Researcher: How does an antibody grip a surface that mixes charged side chains, greasy patches and exposed strand backbone? The target is HypA, a nickel metallochaperone for hydrogenase maturation, from Pseudomonadota.

Target sequence: MHEAHLMKDFIHKIEQIAVQEKAKKVTSVRVWLGALTNMSSAHFMEHFMQSSVGTIAEGALVETVISTDFLDKNAQNIIIDSLEVDL

Starting antibody Fv: VH: QVQLQESGPGLVKPSETLSVTCTVSGGRSINNRHDYGWIRQPPGKGLEWIGSIDDDGNTYYNPSLKSRVTISVDTSKNQFSLKLSSVTAADTAVYYCARGPKPTYNENGNLLGTIFMHWGQGTLVTVSS VL: DIQMTQSPSTLSASVGDSVTITCRASQSIDDNLAWYQQKPGKAPKLLIYKAAYRYSGVPSRFSGSGSGTEFTLTISSLQPDDFATYYCQQFDTASATFGQGTKLEIK

Folding the sequences together gives this model.
Amino acid sequence: MHEAHLMKDFIHKIEQIAVQEKAKKVTSVRVWLGALTNMSSAHFMEHFMQSSVGTIAEGALVETVISTDFLDKNAQNIIIDSLEVDL
Amino acid sequence: QVQLQESGPGLVKPSETLSVTCTVSGGRSINNRHDYGWIRQPPGKGLEWIGSIDDDGNTYYNPSLKSRVTISVDTSKNQFSLKLSSVTAADTAVYYCARGPKPTYNENGNLLGTIFMHWGQGTLVTVSS
Amino acid sequence: DIQMTQSPSTLSASVGDSVTITCRASQSIDDNLAWYQQKPGKAPKLLIYKAAYRYSGVPSRFSGSGSGTEFTLTISSLQPDDFATYYCQQFDTASATFGQGTKLEIK
């Protein structure tokens, strides 16, 4: 499913940043949800909670920002808006 | 990791201004903005939110305290401060500073509040003559 | 102005029990509720956010549920470390509001 691929890529990108920063834990994530993903905050949260188990992002405080710009170049994608880590 | 530390005088006289400062250190943020809150707890009582200030200087105050409260931030010192004027014995409490993510808007365009992820240890301020 | 009412105010239980604490909002707050644990002489600690999501390091025996006006925190198989005071907090508006607290005491 398209959502499963988006989530996998999103988690992978978080892990890449965490390695680059030599982080021990990801404590918060703000995610930008493209208008054409048709993904609600609750739907994203459920997938993230499941997919993050066993990763450095498990238990992070997650917030969503939902775009209404259907013409945005990232309208079909999900983007890391911000990240907080413990070193 | 993120650490918050309150500092201020332990004792304030009635009718004077209570002043507490919070110093924030540690942690690492990538493109994050934060909201900084003051919460107090009278001895043996519950938690009361006083107000918040974000990294941009926008303030939000508890309506019941708004006329007496000023919250400010000094980003160059990683500090934010609370002033509560015209204090009485009822203002005796442990004062906590806390930090969470800068609030977002809901789908109706209304501004949400903050979830307080990090808390200082608290400092007792006693109002007494 | 949103009021948050917790029940019960005090709860006595034994190690190994399961307990439920209720938080009620005076108007709908969707799922914009957090739960905190506070031990004597310590600052509150975030447990649950958005009604149901455990924050980092929170044991799985803590679970939250609810939406709208009624919310619960359930602690299964109580441990000695769980005897504390629990607060709910709404964040549906910029003016945070805490419940009055529920003290969980050892029987």
């Amino acid at each position: 499913m398209h959502e499963a691929h988006l989530m996998k890529d999103f988690i992978h990108k978080i892990e890449q940043i965490a390695v680059q920063e030599k982080a021990k834990k990801v404590t918060s994530v703000r995610v930008w949800l493209g208008a054409l993903t048709n993904m609600s905050s609750a739907h994203f949260m459920e997938h993230f909670m499941q997919s993050s188990v066993g990763t450095i992002a498990e238990g992070a405080l997650v917030e969503t920002v939902i775009s209404t710009d259907f013409l945005d170049k990232n309208a079909q994608n999900i983007i890391i808006d911000s990240l907080e880590v413990d070193l | 990791q993120v650490q918050l530390q309150e500092s201020g005088p332990g004792l304030v006289k009635p009718s004077e201004t209570l002043s507490v400062t919070c110093t924030v250190s540690g942690g690492r943020s990538i493109n994050n903005r934060h909201d900084y809150g003051w919460i107090r707890q009278p001895p043996g009582k519950g938690l009361e939110w006083i107000g918040s200030i974000d990294d941009d200087g926008n303030t939000y105050y508890n309506p019941s305290l708004k006329s007496r409260v000023t919250i400010s931030v000094d980003t160059s010192k990683n500090q934010f401060s609370l002033k509560l004027s015209s204090v009485t014995a009822a203002d005796t409490a442990v004062y906590y500073c806390a930090r969470g993510p800068k609030p977002t808007y809901n789908e109706n365009g209304n501004l949400l509040g903050t979830i307080f992820m990090h808390w200082g240890q608290g400092t007792l301020v006693t109002v007494s003559s | 102005d949103i009021q948050m009412t917790q029940s019960p105010s005090t709860l006595s239980a034994s190690v190994g029990d399961s307990v439920t604490i209720t938080c009620r909002a005076s108007q709908s707050i969707d799922d914009n509720l957090a739960w905190y644990q506070q031990k004597p002489g310590k600052a509150p600690k975030l447990l649950i956010y958005k009604a149901a999501y455990r924050y980092s390091g929170v044991p799985s025996r803590f679970s939250g549920s609810g939406s709208g006006t009624e919310f619960t925190l359930t602690i299964s198989s109580l441990q000695p470390d769980d005897f504390a005071t629990y607060y709910c907090q709404q964040f549906d508006t910029a003016s945070a509001t805490f419940g009055q607290g529920t003290k969980l005491e050892i029987k």

Modeller: Every structure and outcome here is a model prediction, not an experimental result. H: and L: mark the binder's heavy and light chains, each numbered sequentially, and unprefixed residues belong to the target. Each step is compared with the parent sequence, the best design up to then.

Researcher: What's the verdict on H:p.His34Phe, in CDR-H1?

Modeller: Unfavourable, with weaker predicted binding. Histidine hydrogen-bonds to Glu84, while phenylalanine only rests against it. The carboxylate presumably prefers a polar partner, so H:His34 stays.

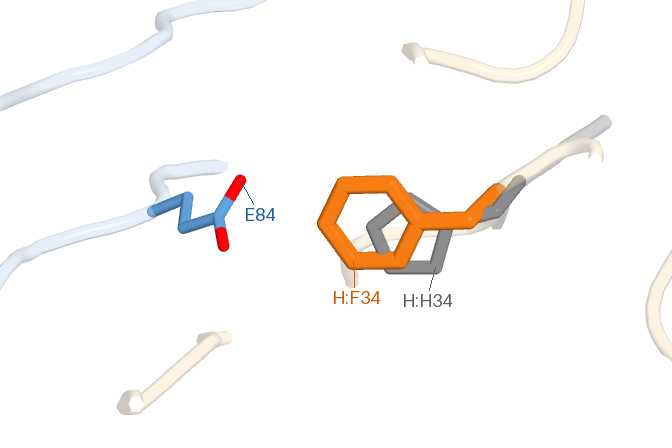
H:p.His34Phe beside Glu84, with the old side chain gray, the new one orange and the target blue. Here and below, any dashes link polar atoms that lie close in one sampled model; the text goes by what most predictions agree on, which may be fewer bonds.

Researcher: What happens to binding when CDR-H3 carries H:p.Met117Gln?

Modeller: It probably improves greatly. Methionine lies against Thr27, Ser28 and Leu61. Glutamine keeps the Leu61 contact and hydrogen-bonds to the Thr27 backbone, while H:Pro101 also settles onto Leu61. An amide seems to suit this partly polar strand surface better. The edit joins the parent sequence.

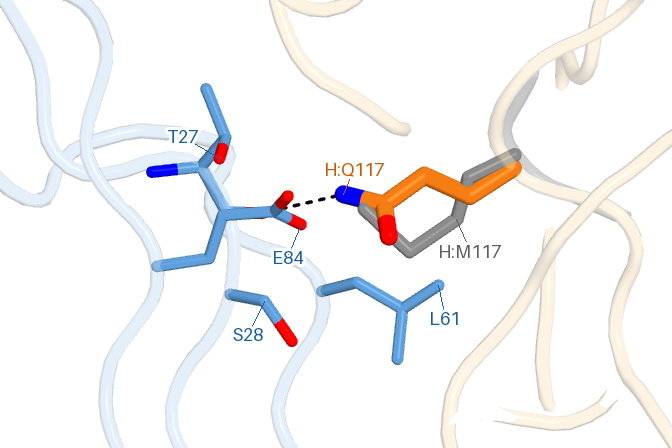
H:p.Met117Gln with Thr27, Ser28, Leu61 and Glu84.

Researcher: Suppose someone swapped in H:p.Lys102Thr, H:p.Thr104Ile and H:p.Tyr105Arg, all in CDR-H3. Would that be an upgrade?

Modeller: Yes, a predicted upgrade, and all three carry forward. Position H:102 keeps its backbone hydrogen bond to Arg30, H:104 still leans on Arg30, and neither residue at H:105 makes lasting contact. In CDR-H1, H:Ile30 trades Glu21 for Val85, and H:Asn32 shifts its bonding from Leu83 toward Ser82. Removing a lysine near Arg30 might ease repulsion, but no single edit can take the credit.

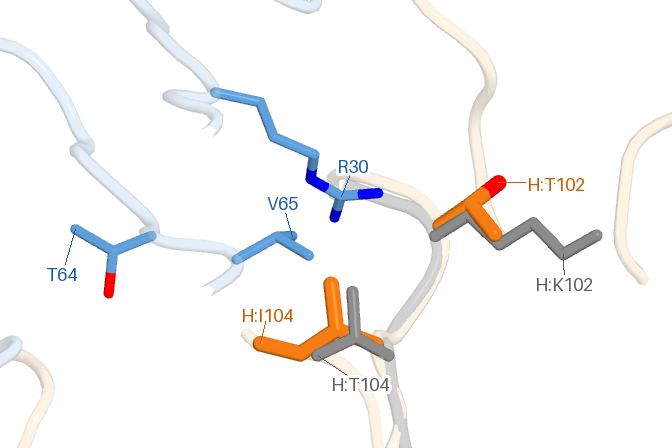
H:p.Lys102Thr and H:p.Thr104Ile with Arg30, Thr64 and Val65.

Researcher: Does H:p.Gly27Thr, in CDR-H1, weaken or strengthen the association?

Modeller: It weakens it sharply in the prediction. Glycine only grazes Val85, whereas threonine hydrogen-bonds to Glu84 and the Val85 backbone. However, H:Arg28 loses its packing on Val85, H:Gln1 leaves Asp86, and H:Asn31 loses a bond to Asp81. The loop may need glycine's small size or backbone freedom, and it keeps that residue.

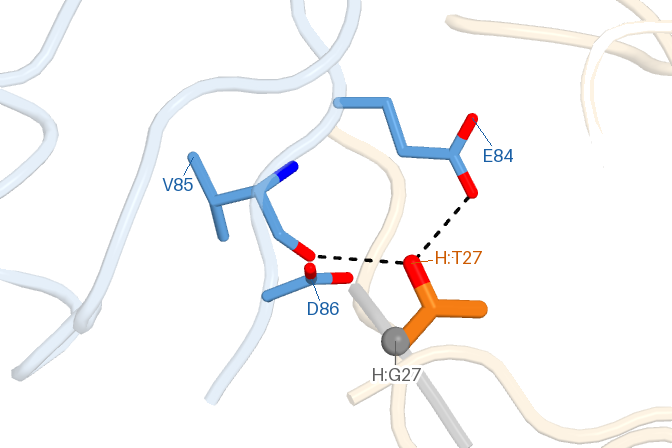
H:p.Gly27Thr with Glu84, Val85 and Asp86.

Researcher: I need a binder at least as good as the parent sequence. Does H:p.Asn31Gln, in the same loop, clear that bar?

Modeller: No, it is predicted to fall short. Asparagine hydrogen-bonds to the Asp81 backbone and sits against Ser82. Glutamine hardly reaches either, and H:His118 loses a bond to Glu84. The extra methylene probably puts the amide out of position, so asparagine stays.

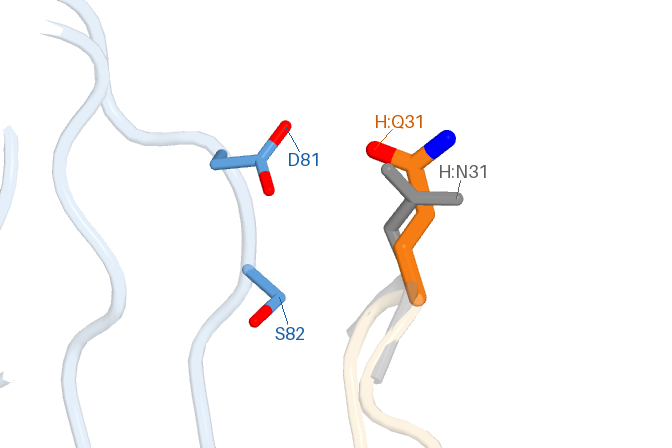
H:p.Asn31Gln with Asp81 and Ser82.

Researcher: What's the verdict on a step combining H:p.Thr102Arg, H:p.Ile104Leu and H:p.Ile115Asp in CDR-H3?

Modeller: Strongly unfavourable for predicted binding, so none is kept. The parent residues engage Arg30 and Leu61, but the variant has no reliable placement from which to read contacts. Arginine near Arg30, or aspartate against greasy Leu61, could be costly, though the edits cannot be separated.

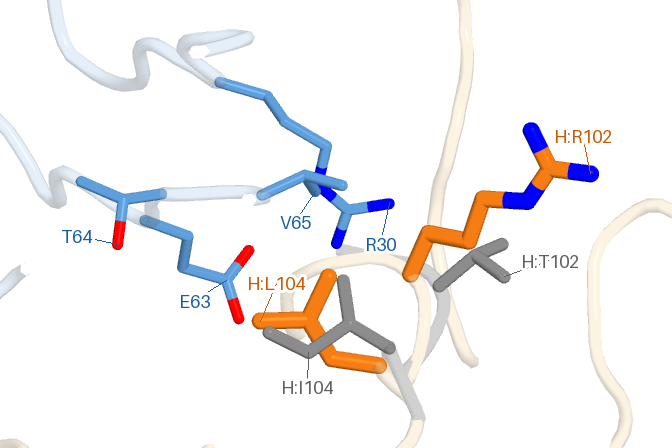
H:p.Thr102Arg and H:p.Ile104Leu laid onto the parent's pose, with Arg30, Glu63, Thr64 and Val65.

Researcher: What happens to binding with H:p.His118Tyr, at the end of CDR-H3?

Modeller: It probably stays level. Histidine bonds to Glu84, whereas tyrosine bonds to Thr27, and H:His34 picks up Glu84. That looks like an even exchange of polar contacts, and the parent sequence stands.

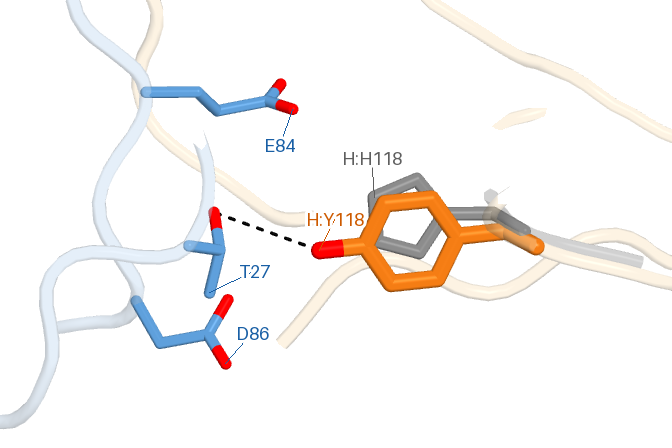
H:p.His118Tyr with Thr27, Glu84 and Asp86.

Researcher: Would swapping in H:p.Ile30Phe, in CDR-H1, be an upgrade?

Modeller: No, more of a wash in the prediction, so isoleucine stays. It covers Leu83 and Val85, while phenylalanine covers Leu83, Ile17 and Glu21. Both keep the backbone hydrogen bond to Leu83, so this spot seems to accept either hydrophobic shape.

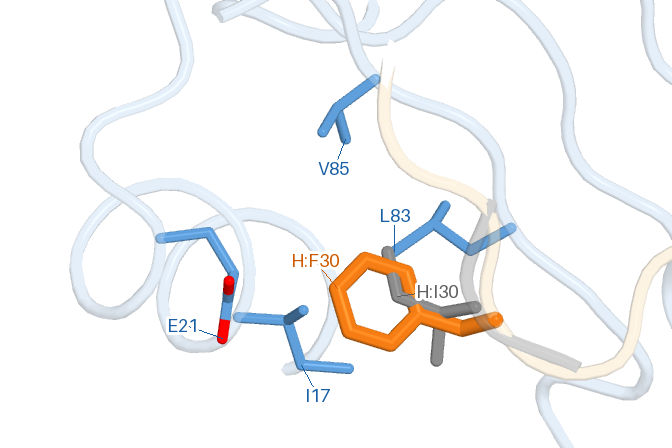
H:p.Ile30Phe with Ile17, Glu21, Leu83 and Val85.

Researcher: Does L:p.Tyr53Val, in CDR-L2, weaken or strengthen the association?

Modeller: It is predicted to weaken it greatly, and is dropped. Tyrosine spans Met45 and Met49 on a target helix, but valine reaches only Met45. Nearby L:Tyr49 also loses its bond to the Ala60 backbone. Methionines nestle well against aromatic rings, and valine is probably too short to substitute.

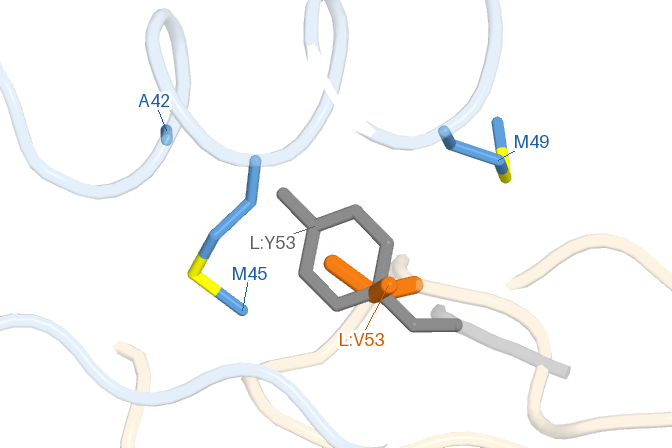
L:p.Tyr53Val with Ala42, Met45 and Met49.

Researcher: Does a step with H:p.Pro103Glu, L:p.Tyr49Asp and L:p.Tyr53Trp at least match the parent sequence?

Modeller: No, predicted binding falls far short, and all three are discarded. In the parent, H:Pro103 brushes Arg30 and L:Tyr53 covers the methionines. The framework residue L:Tyr49 lies on Met45 and Leu61 and bonds to the Ala60 and Val62 backbone. The variant's pose is too uncertain to describe. A charge in that greasy patch is a plausible culprit, but this step isolates nothing.

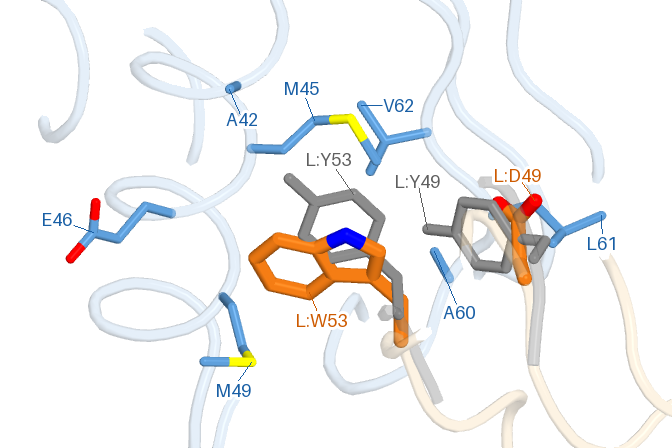
L:p.Tyr49Asp and L:p.Tyr53Trp with Met45, Met49, Ala60, Leu61, Val62 and neighbouring residues.

Researcher: What's the verdict on H:p.Gly27Ser?

Modeller: Unfavourable, with much weaker predicted binding. Serine touches and hydrogen-bonds to Glu84, which glycine does not, but H:Arg28 and H:Ile30 both lose their packing on Val85. Serine and threonine thus each gain polar contacts while disturbing their neighbours, suggesting that even a small side chain unsettles this loop. Glycine stays.

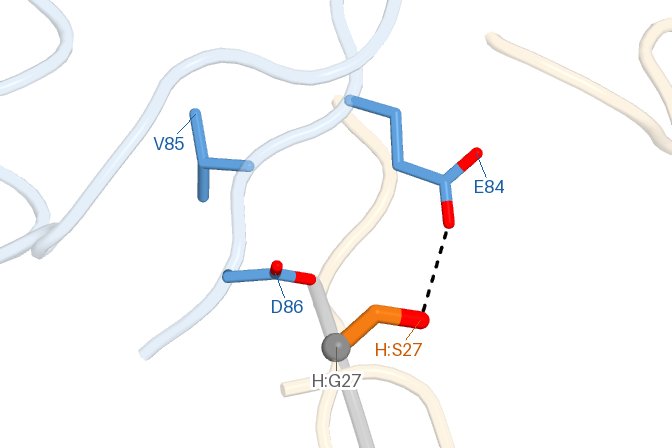
H:p.Gly27Ser with Glu84, Val85 and Asp86.

Researcher: What happens to binding when CDR-H1 carries H:p.Asn32Met?

Modeller: It probably improves, and the edit enters the parent sequence. Asparagine touches and hydrogen-bonds to Ser82. Methionine gives up that bond but stretches across Ser28, Val29, Ser82 and Leu83. H:Gln117 gains a bond to Ser28, and H:His34 replaces H:His118 on Glu84. Broader packing over two strands appears to outweigh the lost bonds, including that of H:Asn31 to Asp81.

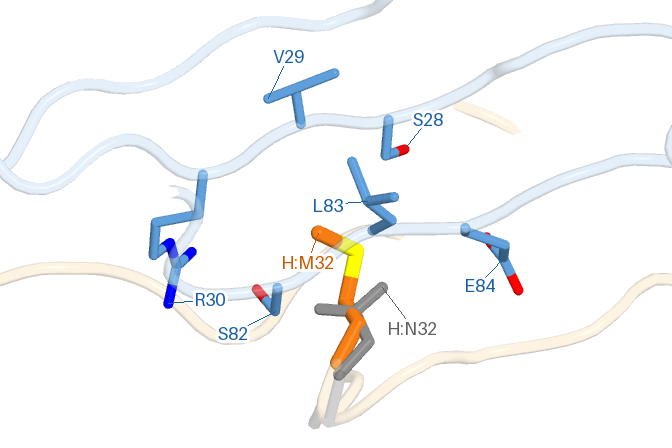
H:p.Asn32Met with Ser28, Val29, Arg30, Ser82, Leu83 and Glu84.

Researcher: Suppose someone swapped in H:p.Ser29Tyr, L:p.Tyr49Leu and L:p.Ser56Asn. Would that be an upgrade?

Modeller: No, a large predicted downgrade, and none is kept. In CDR-H1, H:Tyr29 merely touches Glu84 where serine hydrogen-bonds to it, and neighbouring residues lose packing on Val29, Leu83 and Val85. L:Leu49 retains only the Leu61 contact. In CDR-L2, L:Asn56 preserves serine's packing and backbone bond with Gly59. This step alone cannot divide the blame.

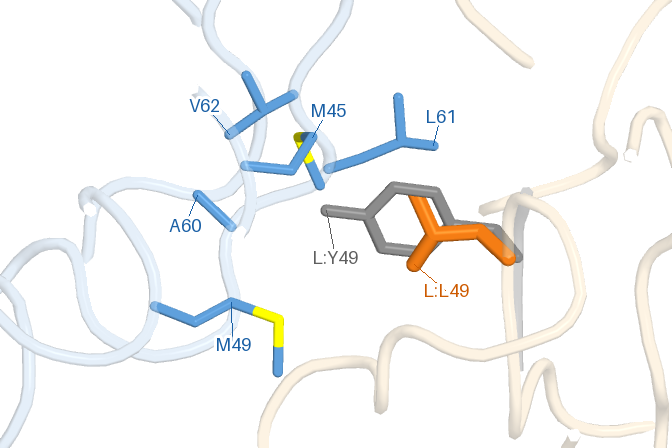
L:p.Tyr49Leu with Met45, Met49, Ala60, Leu61 and Val62.

Researcher: Does L:p.Tyr49Leu by itself weaken or strengthen the association?

Modeller: It weakens it greatly in the prediction, so tyrosine stays. Leucine still touches Leu61 but loses Met45 and the bonds to the Ala60 and Val62 backbone. A new bond from L:Tyr53 to the Ala42 backbone does not compensate. The site seems to want both ring and hydroxyl, and this edit could by itself account for the previous step's decline.

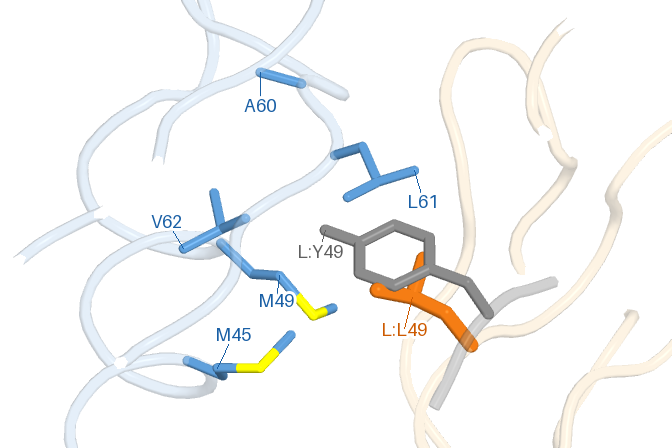
L:p.Tyr49Leu as a single edit, with Met45, Met49, Ala60, Leu61 and Val62.

Researcher: Does H:p.Arg28Val, in CDR-H1, give a binder at least as good as the parent sequence?

Modeller: Yes, it is predicted to roughly match it, though without a gain arginine stays. Valine loses the salt bridge and packing with Glu21, yet keeps the backbone bond to Val85 and the packing on Val85 and Leu87. The salt bridge apparently adds little.

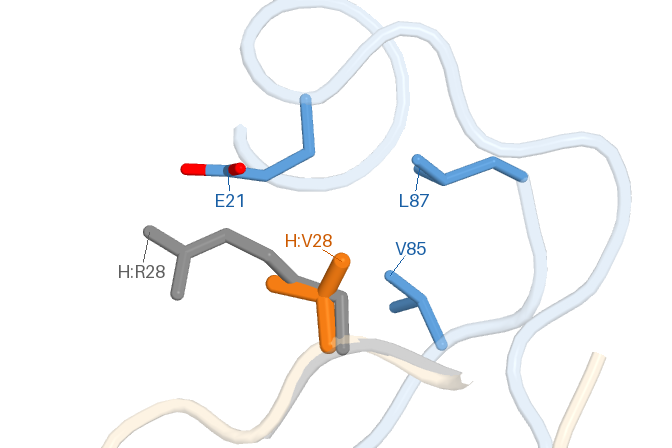
H:p.Arg28Val with Glu21, Val85 and Leu87.

Researcher: Which design comes out best overall?

Modeller: The one carrying H:p.Asn32Met, H:p.Lys102Thr, H:p.Thr104Ile, H:p.Tyr105Arg and H:p.Met117Gln. It is predicted to bind far better than the start, with a confidently modelled interface.

Its sequence: VH: QVQLQESGPGLVKPSETLSVTCTVSGGRSINMRHDYGWIRQPPGKGLEWIGSIDDDGNTYYNPSLKSRVTISVDTSKNQFSLKLSSVTAADTAVYYCARGPTPIRNENGNLLGTIFQHWGQGTLVTVSS VL: DIQMTQSPSTLSASVGDSVTITCRASQSIDDNLAWYQQKPGKAPKLLIYKAAYRYSGVPSRFSGSGSGTEFTLTISSLQPDDFATYYCQQFDTASATFGQGTKLEIK

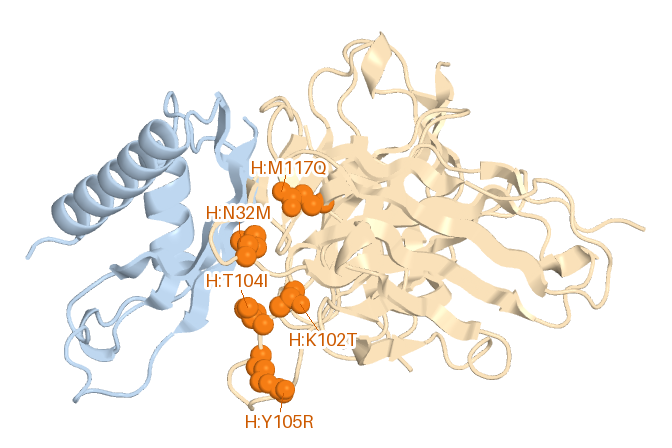
The whole final complex, with the target pale blue, the binder pale orange and the side chains that differ from the start as orange spheres.

Researcher: So what does this target want from a binder?

Modeller: The predictions favour tyrosine at L:49, to cover Met45 and Leu61 while bonding to backbone, and a broad ring at L:53 across the methionines. They favour glutamine's amide at H:117 beside Thr27 and Ser28, and a long, flexible hydrophobe at H:32. Glu84 suits polar partners such as H:His34, and H:Ser29 and H:Arg99 also engage it in the final model.

CDR-H1 pairs its backbone with Val85 and Leu83 through H:28 and H:30, where the side chains have some latitude, as does H:118. Threonine at H:102, isoleucine at H:104 and arginine at H:105 are supported only as a set.

The predictions argue against giving H:Gly27 a side chain, lengthening H:Asn31, stripping the polarity from H:34, or replacing the tyrosines at L:49 and L:53 with smaller aliphatic residues.